# Nanobody design against a BolA family regulator

Target, a BolA family transcriptional regulator from Alphaproteobacteria: MSLKKKIQEKLEKIFTPVSCEVQDLSSLHKGHTGYSPKGETHFKVILVSSFFSGKNRVERHQMVHKALAEEIKEIHAMEFVLRSPEEHVV

Starting nanobody (VHH): EVQLVESGGGLVQAGESLRLSCAASGSIANFLILGWYRQPPGKQREGVAAILIGDILAYAESVKGRFAISKANAKNTVYLQMNSLRPEDTAVYYCKVLKETTEYWGQGTQVTVSS

In silico complex, binder last:
Amino acid sequence: MSLKKKIQEKLEKIFTPVSCEVQDLSSLHKGHTGYSPKGETHFKVILVSSFFSGKNRVERHQMVHKALAEEIKEIHAMEFVLRSPEEHVV
Amino acid sequence: EVQLVESGGGLVQAGESLRLSCAASGSIANFLILGWYRQPPGKQREGVAAILIGDILAYAESVKGRFAISKANAKNTVYLQMNSLRPEDTAVYYCKVLKETTEYWGQGTQVTVSS
């Protein structure tokens, strides 16, 4: 099971999100210096969960970092967009 | 290998309180989440309240200030105190324990709030 899929499943289980998107951005660097043959070095996570309601940005980041503590050790770069459903108005 | 049994549900009038209990057959230490979820009639299951790793408490906006989640590790039990109940709180309530990669769910307890 890919690291992308592990992250997505774990976030879905922990945060029961309205929306969860995990983007593996490593493929945008294929063939460049520093590209890992294993891939999965750069990720962007967009997560909308009611469990972020009333939490500031630092708190939300800490919640996700604690949840992904083991996975983060294997990732060079992660970007997080963490919102409550109240904030995520189209 | 963890079995969860919810209790404390029932039929109540709007404005009343209920306390839900979730008894686990094994330890609830070293969890990623201990949580209460609900499925209203004809709707998707939604998160209500959770204790996350690091003992961080999280609540859905619709229940904030009315519901309180707690746990007693010595009893392997998770609680949901539900105050000021509304008809919109009517649902089957489930507890969940997420340990490592494994989700454990209870069978659910019905809460019905009449106006």

The site combines hydrophobic target residues (Ile14, Phe51, Met63) with several lysines (Lys13, Lys55, Lys66). In the starting complex, the binder's CDR1 and CDR3 meet around target Ile14, CDR2 reaches from Phe51 to Lys66, and framework Tyr37 rests on target Thr16 and Phe51. Numbering is sequential along each chain, not by an antibody scheme.

All structures here are computed, and every verdict on binding is a prediction rather than a measurement. Each mutant is made from the reference, meaning the best design so far, and compared with it.

## 1. Tyr59→Asn

Binder Tyr59, in CDR2, only grazes target Ser50 and Ser53. The swap is predicted to stabilize the complex, and this mutant becomes the reference. Asn59 is just as peripheral, but binder Glu61 no longer sits close to target Glu86, so reduced charge repulsion may contribute.

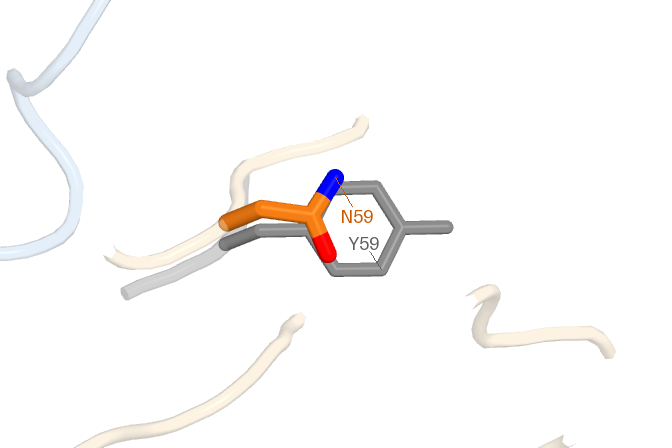
Tyr59→Asn, with the old side chain gray and the new one orange; target residues, blue in close-ups, are too distant to be drawn here. Throughout, dashed lines are the polar contacts of just the one model drawn; the discussion ignores those that don't recur across predictions.

## 2. Gly54→Glu + Asn59→Tyr

In CDR2, Gly54 brushes target Lys66, while Asn59 lightly touches target Ser50 and Ser53. Predicted binding is reduced, so the reference stays. Glu54 forms a salt bridge with Lys66, and binder Lys64 hydrogen-bonds to the target's Ser53 backbone, but binder Leu52 leaves target Phe15 and Met63. Undoing the previous swap could explain the decline, leaving the effect of Glu54 uncertain.

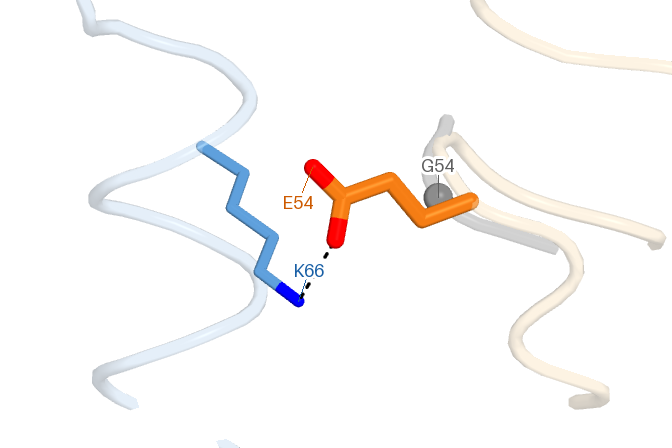
Gly54→Glu beside target Lys66.

## 3. Leu57→Met

Binder Leu57, in CDR2, makes a backbone hydrogen bond to target Lys55. By the model, the mutant is less likely to bind, and it is dropped. Met57 keeps that bond, so the contacts do not explain the loss.

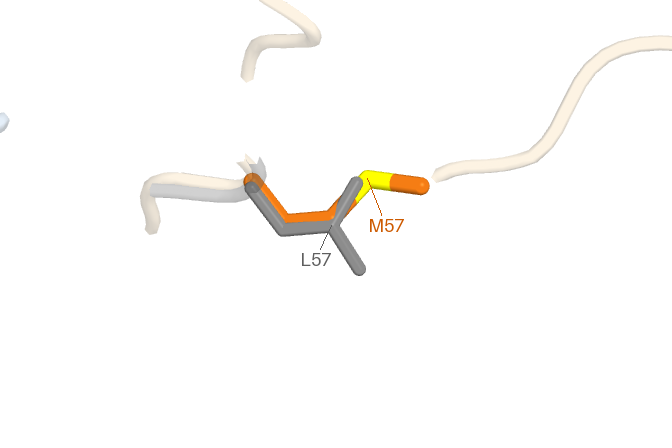
Leu57→Met, with no target residue near enough to draw.

## 4. Leu32→Pro + Ile53→Ser

Leu32 in CDR1 lies against target Ile14, and Ile53 in CDR2 against target Lys66. Together the swaps are predicted to destabilize the complex severely, and neither is kept. The model finds no reliable placement for the binder. Proline may distort CDR1 and serine removes hydrophobic surface, but their effects cannot be separated.

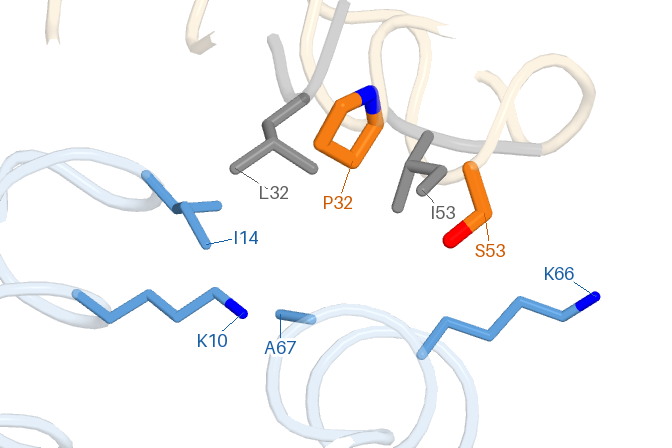
Leu32→Pro + Ile53→Ser with target Lys10, Ile14, Lys66 and Ala67.

## 5. Gly54→Asn

Binder Gly54 makes only glancing contact with target Lys66. Predicted binding is sharply reduced, and glycine stays. No dependable bound structure emerges. One possibility is that the CDR2 turn relies on the backbone freedom of glycine.

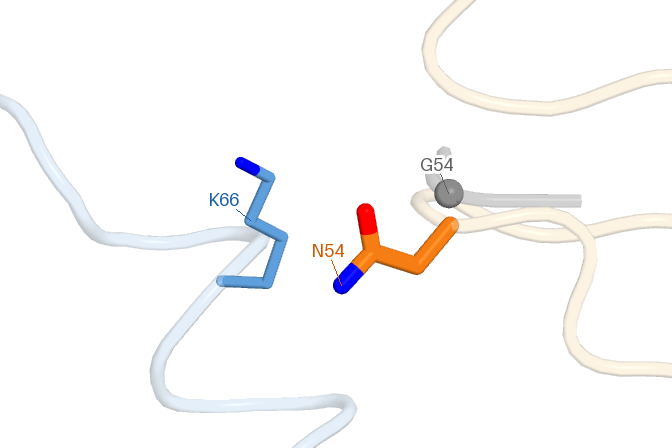
Gly54→Asn next to target Lys66.

## 6. Ala50→Pro

Binder Ala50, in CDR2, sits against target Phe51. The model rates this mutant far less likely to bind, and it is set aside. The binder shifts, leaving Pro50 without a stable contact. Binder Ile33 and Tyr37 both lose Phe51, and Tyr37 also loses target Thr16. Proline probably disturbs the strand supporting this patch, and a new salt bridge from binder Glu100 to target Lys6 does not compensate.

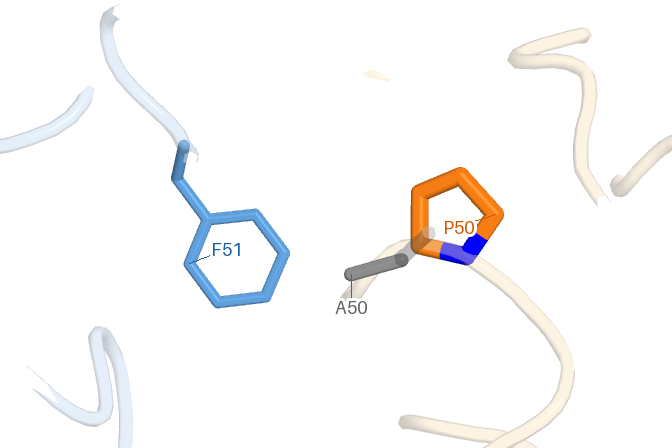
Ala50→Pro with target Phe51.

## 7. Ala58→Trp

Ala58, in CDR2, also contacts target Phe51. The swap is predicted to destabilize the complex greatly, so the reference holds. The binder can no longer be placed with confidence, plausibly because an indole ring cannot fit where a methyl group meets Phe51.

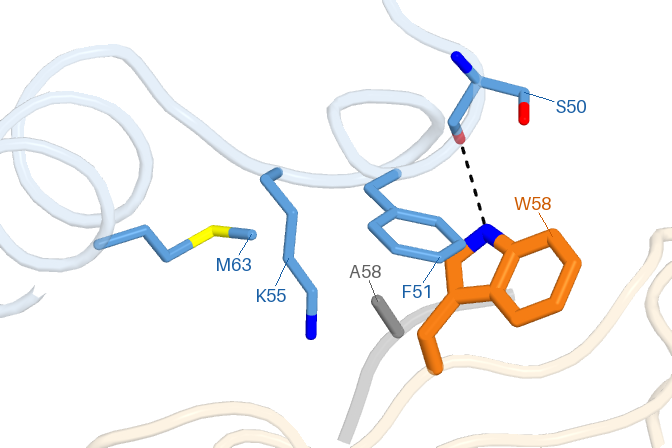
Ala58→Trp among target Ser50, Phe51, Lys55 and Met63.

## 8. Leu98→Met

Leu98, in CDR3, rests on target Lys13 and Ile14. With methionine, predicted binding is reduced, and leucine is retained. Met98 touches the same residues, while binder Leu52 loses target Met63. Branched leucine may fit this spot better than the more flexible methionine.

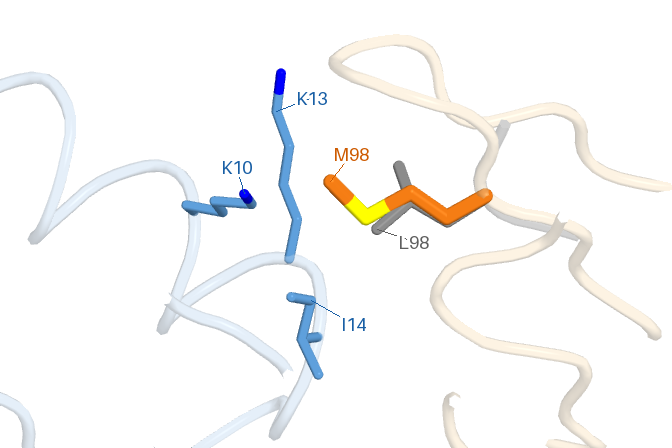
Leu98→Met near target Lys10, Lys13 and Ile14.

## 9. Thr101→Asp

Thr101, in CDR3, hydrogen-bonds through its backbone to target Lys13. Predicted binding is essentially unchanged, and the reference stays. Asp101 preserves the bond but forms no salt bridge, which suggests that simply placing an acid near this lysine adds little.

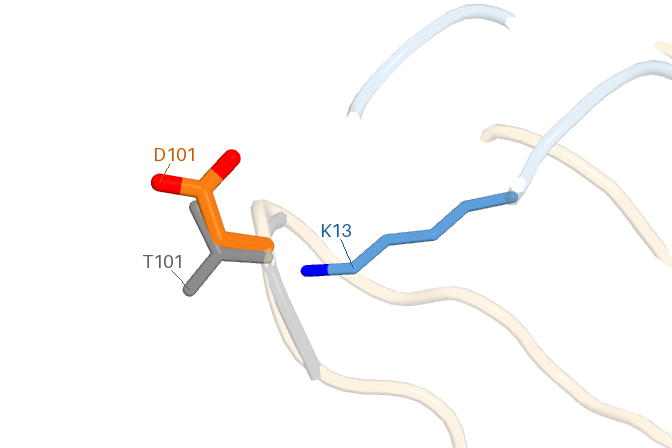
Thr101→Asp beside target Lys13.

## 10. Leu52→Asn + Leu57→Gln

In CDR2, Leu52 contacts target Phe15 and Met63, and Leu57 has its backbone bond to target Lys55. The mutant is much less likely to bind, by the model, and is discarded. It docks differently, with Asn52 hydrogen-bonding to target His65 and Gln57 lacking a consistent partner. Losing hydrophobic side chains may undermine the original fit, though neither swap can be singled out.

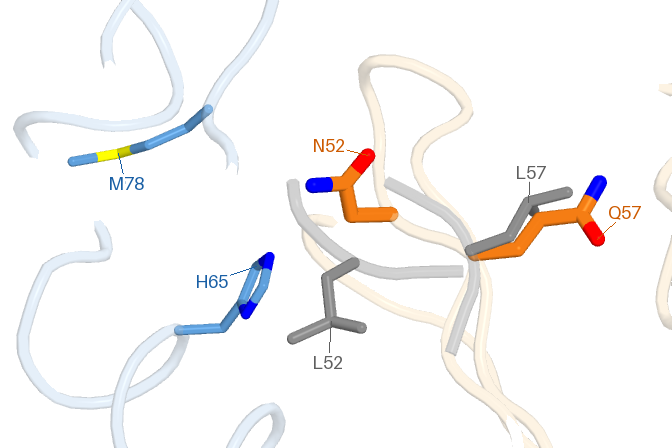
Leu52→Asn + Leu57→Gln with target His65 and Met78, the old binder superimposed on the new pose.

## 11. Leu98→Pro

Binder Leu98 covers target Lys13 and Ile14. Predicted binding falls steeply, and the swap is not kept. The model settles on no convincing complex. Proline shortens the side chain's reach and removes a backbone NH, so both the packing and the shape of CDR3 may suffer.

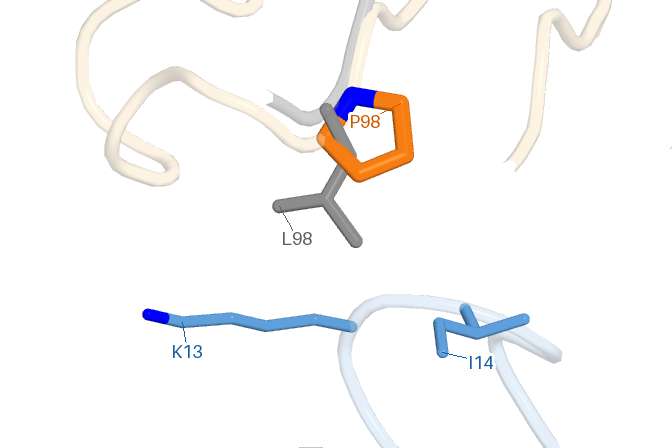
Leu98→Pro with target Lys13 and Ile14.

## 12. Ile33→Leu + Thr101→Trp

Ile33, in CDR1, touches target Ile14 and Phe51, and binder Thr101 has its backbone bond to target Lys13. Predicted binding is improved, and both swaps enter the reference.

Trp101 keeps the bond and spreads across target Lys10, Lys13, Ile14 and Ala67, while Leu33 retains only Ile14. Binder Leu52 loses target Phe15 and Met63, and binder Glu61 is again near the like charge of target Glu86. The indole plausibly offsets these costs by covering nonpolar surface, including the lysines' hydrocarbon stems, but neither swap is tested alone.

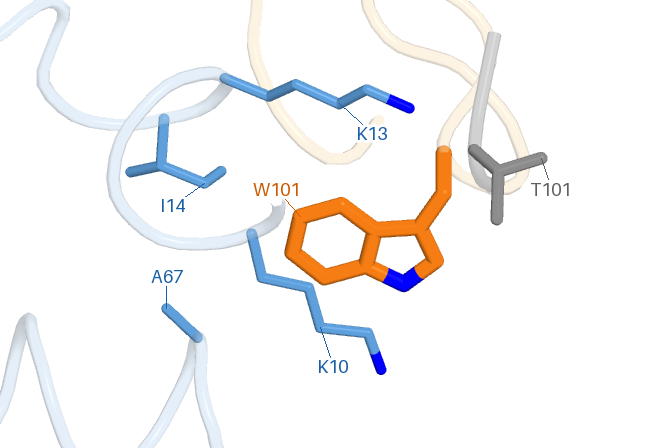
Thr101→Trp with target Lys10, Lys13, Ile14 and Ala67.

## 13. Leu33→Tyr + Trp101→Gln

Binder Leu33 contacts target Ile14, and Trp101 spans target Lys10, Lys13, Ile14 and Ala67. This pair is predicted to destabilize the complex strongly, leaving the reference in place. No trustworthy bound arrangement results. Tyrosine may crowd the interface, glutamine may be a poor substitute for the broad ring, or both.

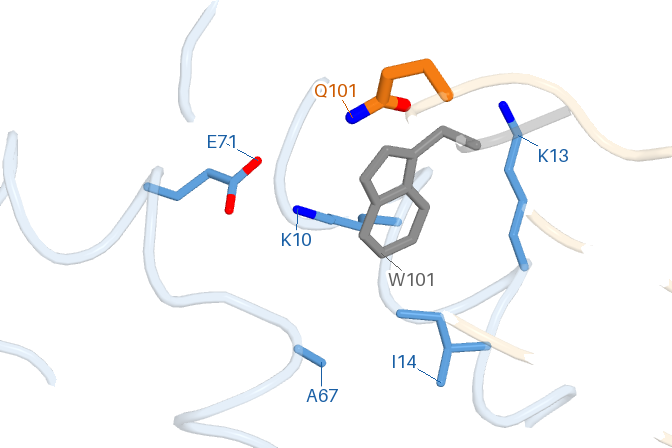
Trp101→Gln with target Lys10, Lys13, Ile14, Ala67 and Glu71.

## 14. Leu32→Phe + Gly54→Trp

Binder Leu32 now only skims target Ile14, as binder Gly54 does target Lys66. The model finds the mutant less likely to bind, and neither swap carries forward. Phe32 remains marginal, while Trp54 lies on target Lys66 and Ala67. Binder Lys96 gains a hydrogen bond to target Thr16, but binder Trp101 loses Ala67.

The tryptophans may compete for that surface. Because the smaller asparagine at position 54 cost more against its own reference, bulk alone seems unlikely to explain the preference for glycine.

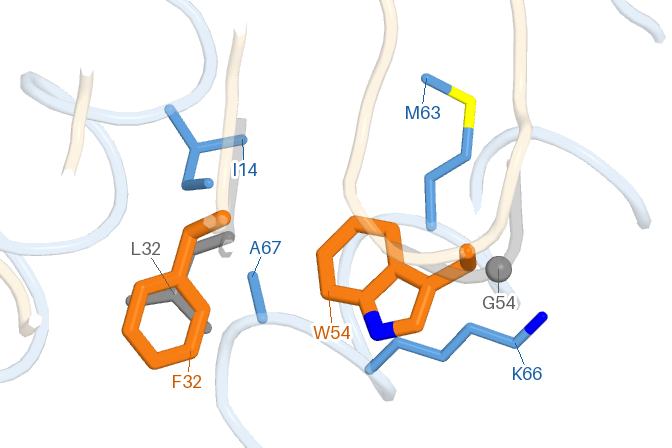
Leu32→Phe + Gly54→Trp with target Ile14, Met63, Lys66 and Ala67.

## 15. Ile53→Phe

Binder Ile53 leans on target Lys66. By the model, this mutant is more likely to bind, and it becomes the reference. Phe53 keeps Lys66 and also reaches target Ile14, Met63 and Ala67. The larger ring probably bridges hydrophobic surface that isoleucine cannot span.

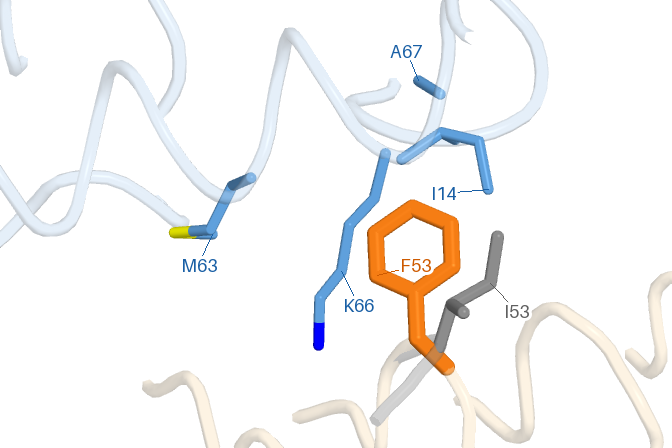
Ile53→Phe among target Ile14, Met63, Lys66 and Ala67.

## 16. Asn59→Met

Binder Asn59 sits at the edge of target Ser50 and Ser53. The swap leaves predicted binding about the same, so asparagine stays. Met59 is equally peripheral, and binder Leu52 gains contact with target Ile14 without evident benefit. The earlier gain at position 59 may therefore owe more to removing tyrosine than to adding asparagine.

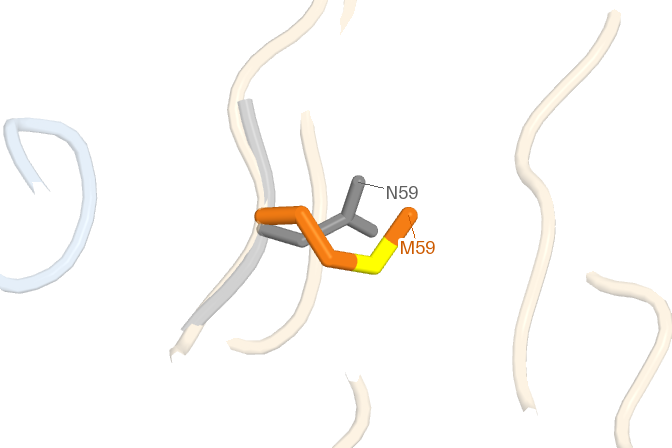
Asn59→Met, with no target residue within drawing distance.

## Final design

The best design overall carries Ile33→Leu + Ile53→Phe + Tyr59→Asn + Thr101→Trp. Its predicted binding is greatly improved over the start, and its interface is modelled with confidence.

Final sequence: EVQLVESGGGLVQAGESLRLSCAASGSIANFLLLGWYRQPPGKQREGVAAILFGDILANAESVKGRFAISKANAKNTVYLQMNSLRPEDTAVYYCKVLKEWTEYWGQGTQVTVSS

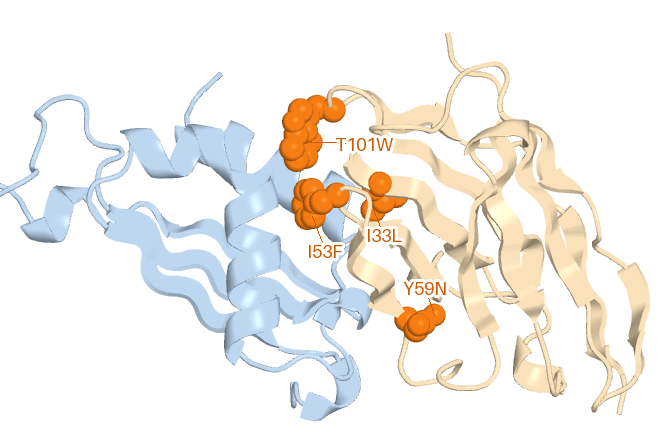
The final complex, with the target pale blue, the binder pale orange and the side chains that differ from the start as orange spheres.

## What this target wants from a binder

The predictions favor hydrophobic coverage of target Ile14, Met63, Ala67 and the neighboring lysine stems. On the binder, that means an aromatic ring at 53, leucine at 98, and Trp101 together with Leu33. Around target Phe51, they favor keeping binder Ala50 and Ala58, where space appears limited.

Binder Tyr37 and Ile56 add nonpolar contact, although neither is varied. Backbone hydrogen bonds link binder Gly47, Leu57 and Trp101 to target Ser50, Lys55 and Lys13 respectively, and binder Lys96 bonds to the Lys13 backbone. The model also prefers glycine at binder position 54, leucine at 57, and asparagine or methionine at 59.

In the binder, the predictions argue against proline at 50 or 98 and tryptophan at 58. Combined swaps also caution against proline at 32, tyrosine at 33, and polar replacements for the hydrophobic residues of CDR2. Although the site is rich in lysines, neither mutant that adds an acidic residue improves predicted binding, so the favored approach is to lay nonpolar side chains along them.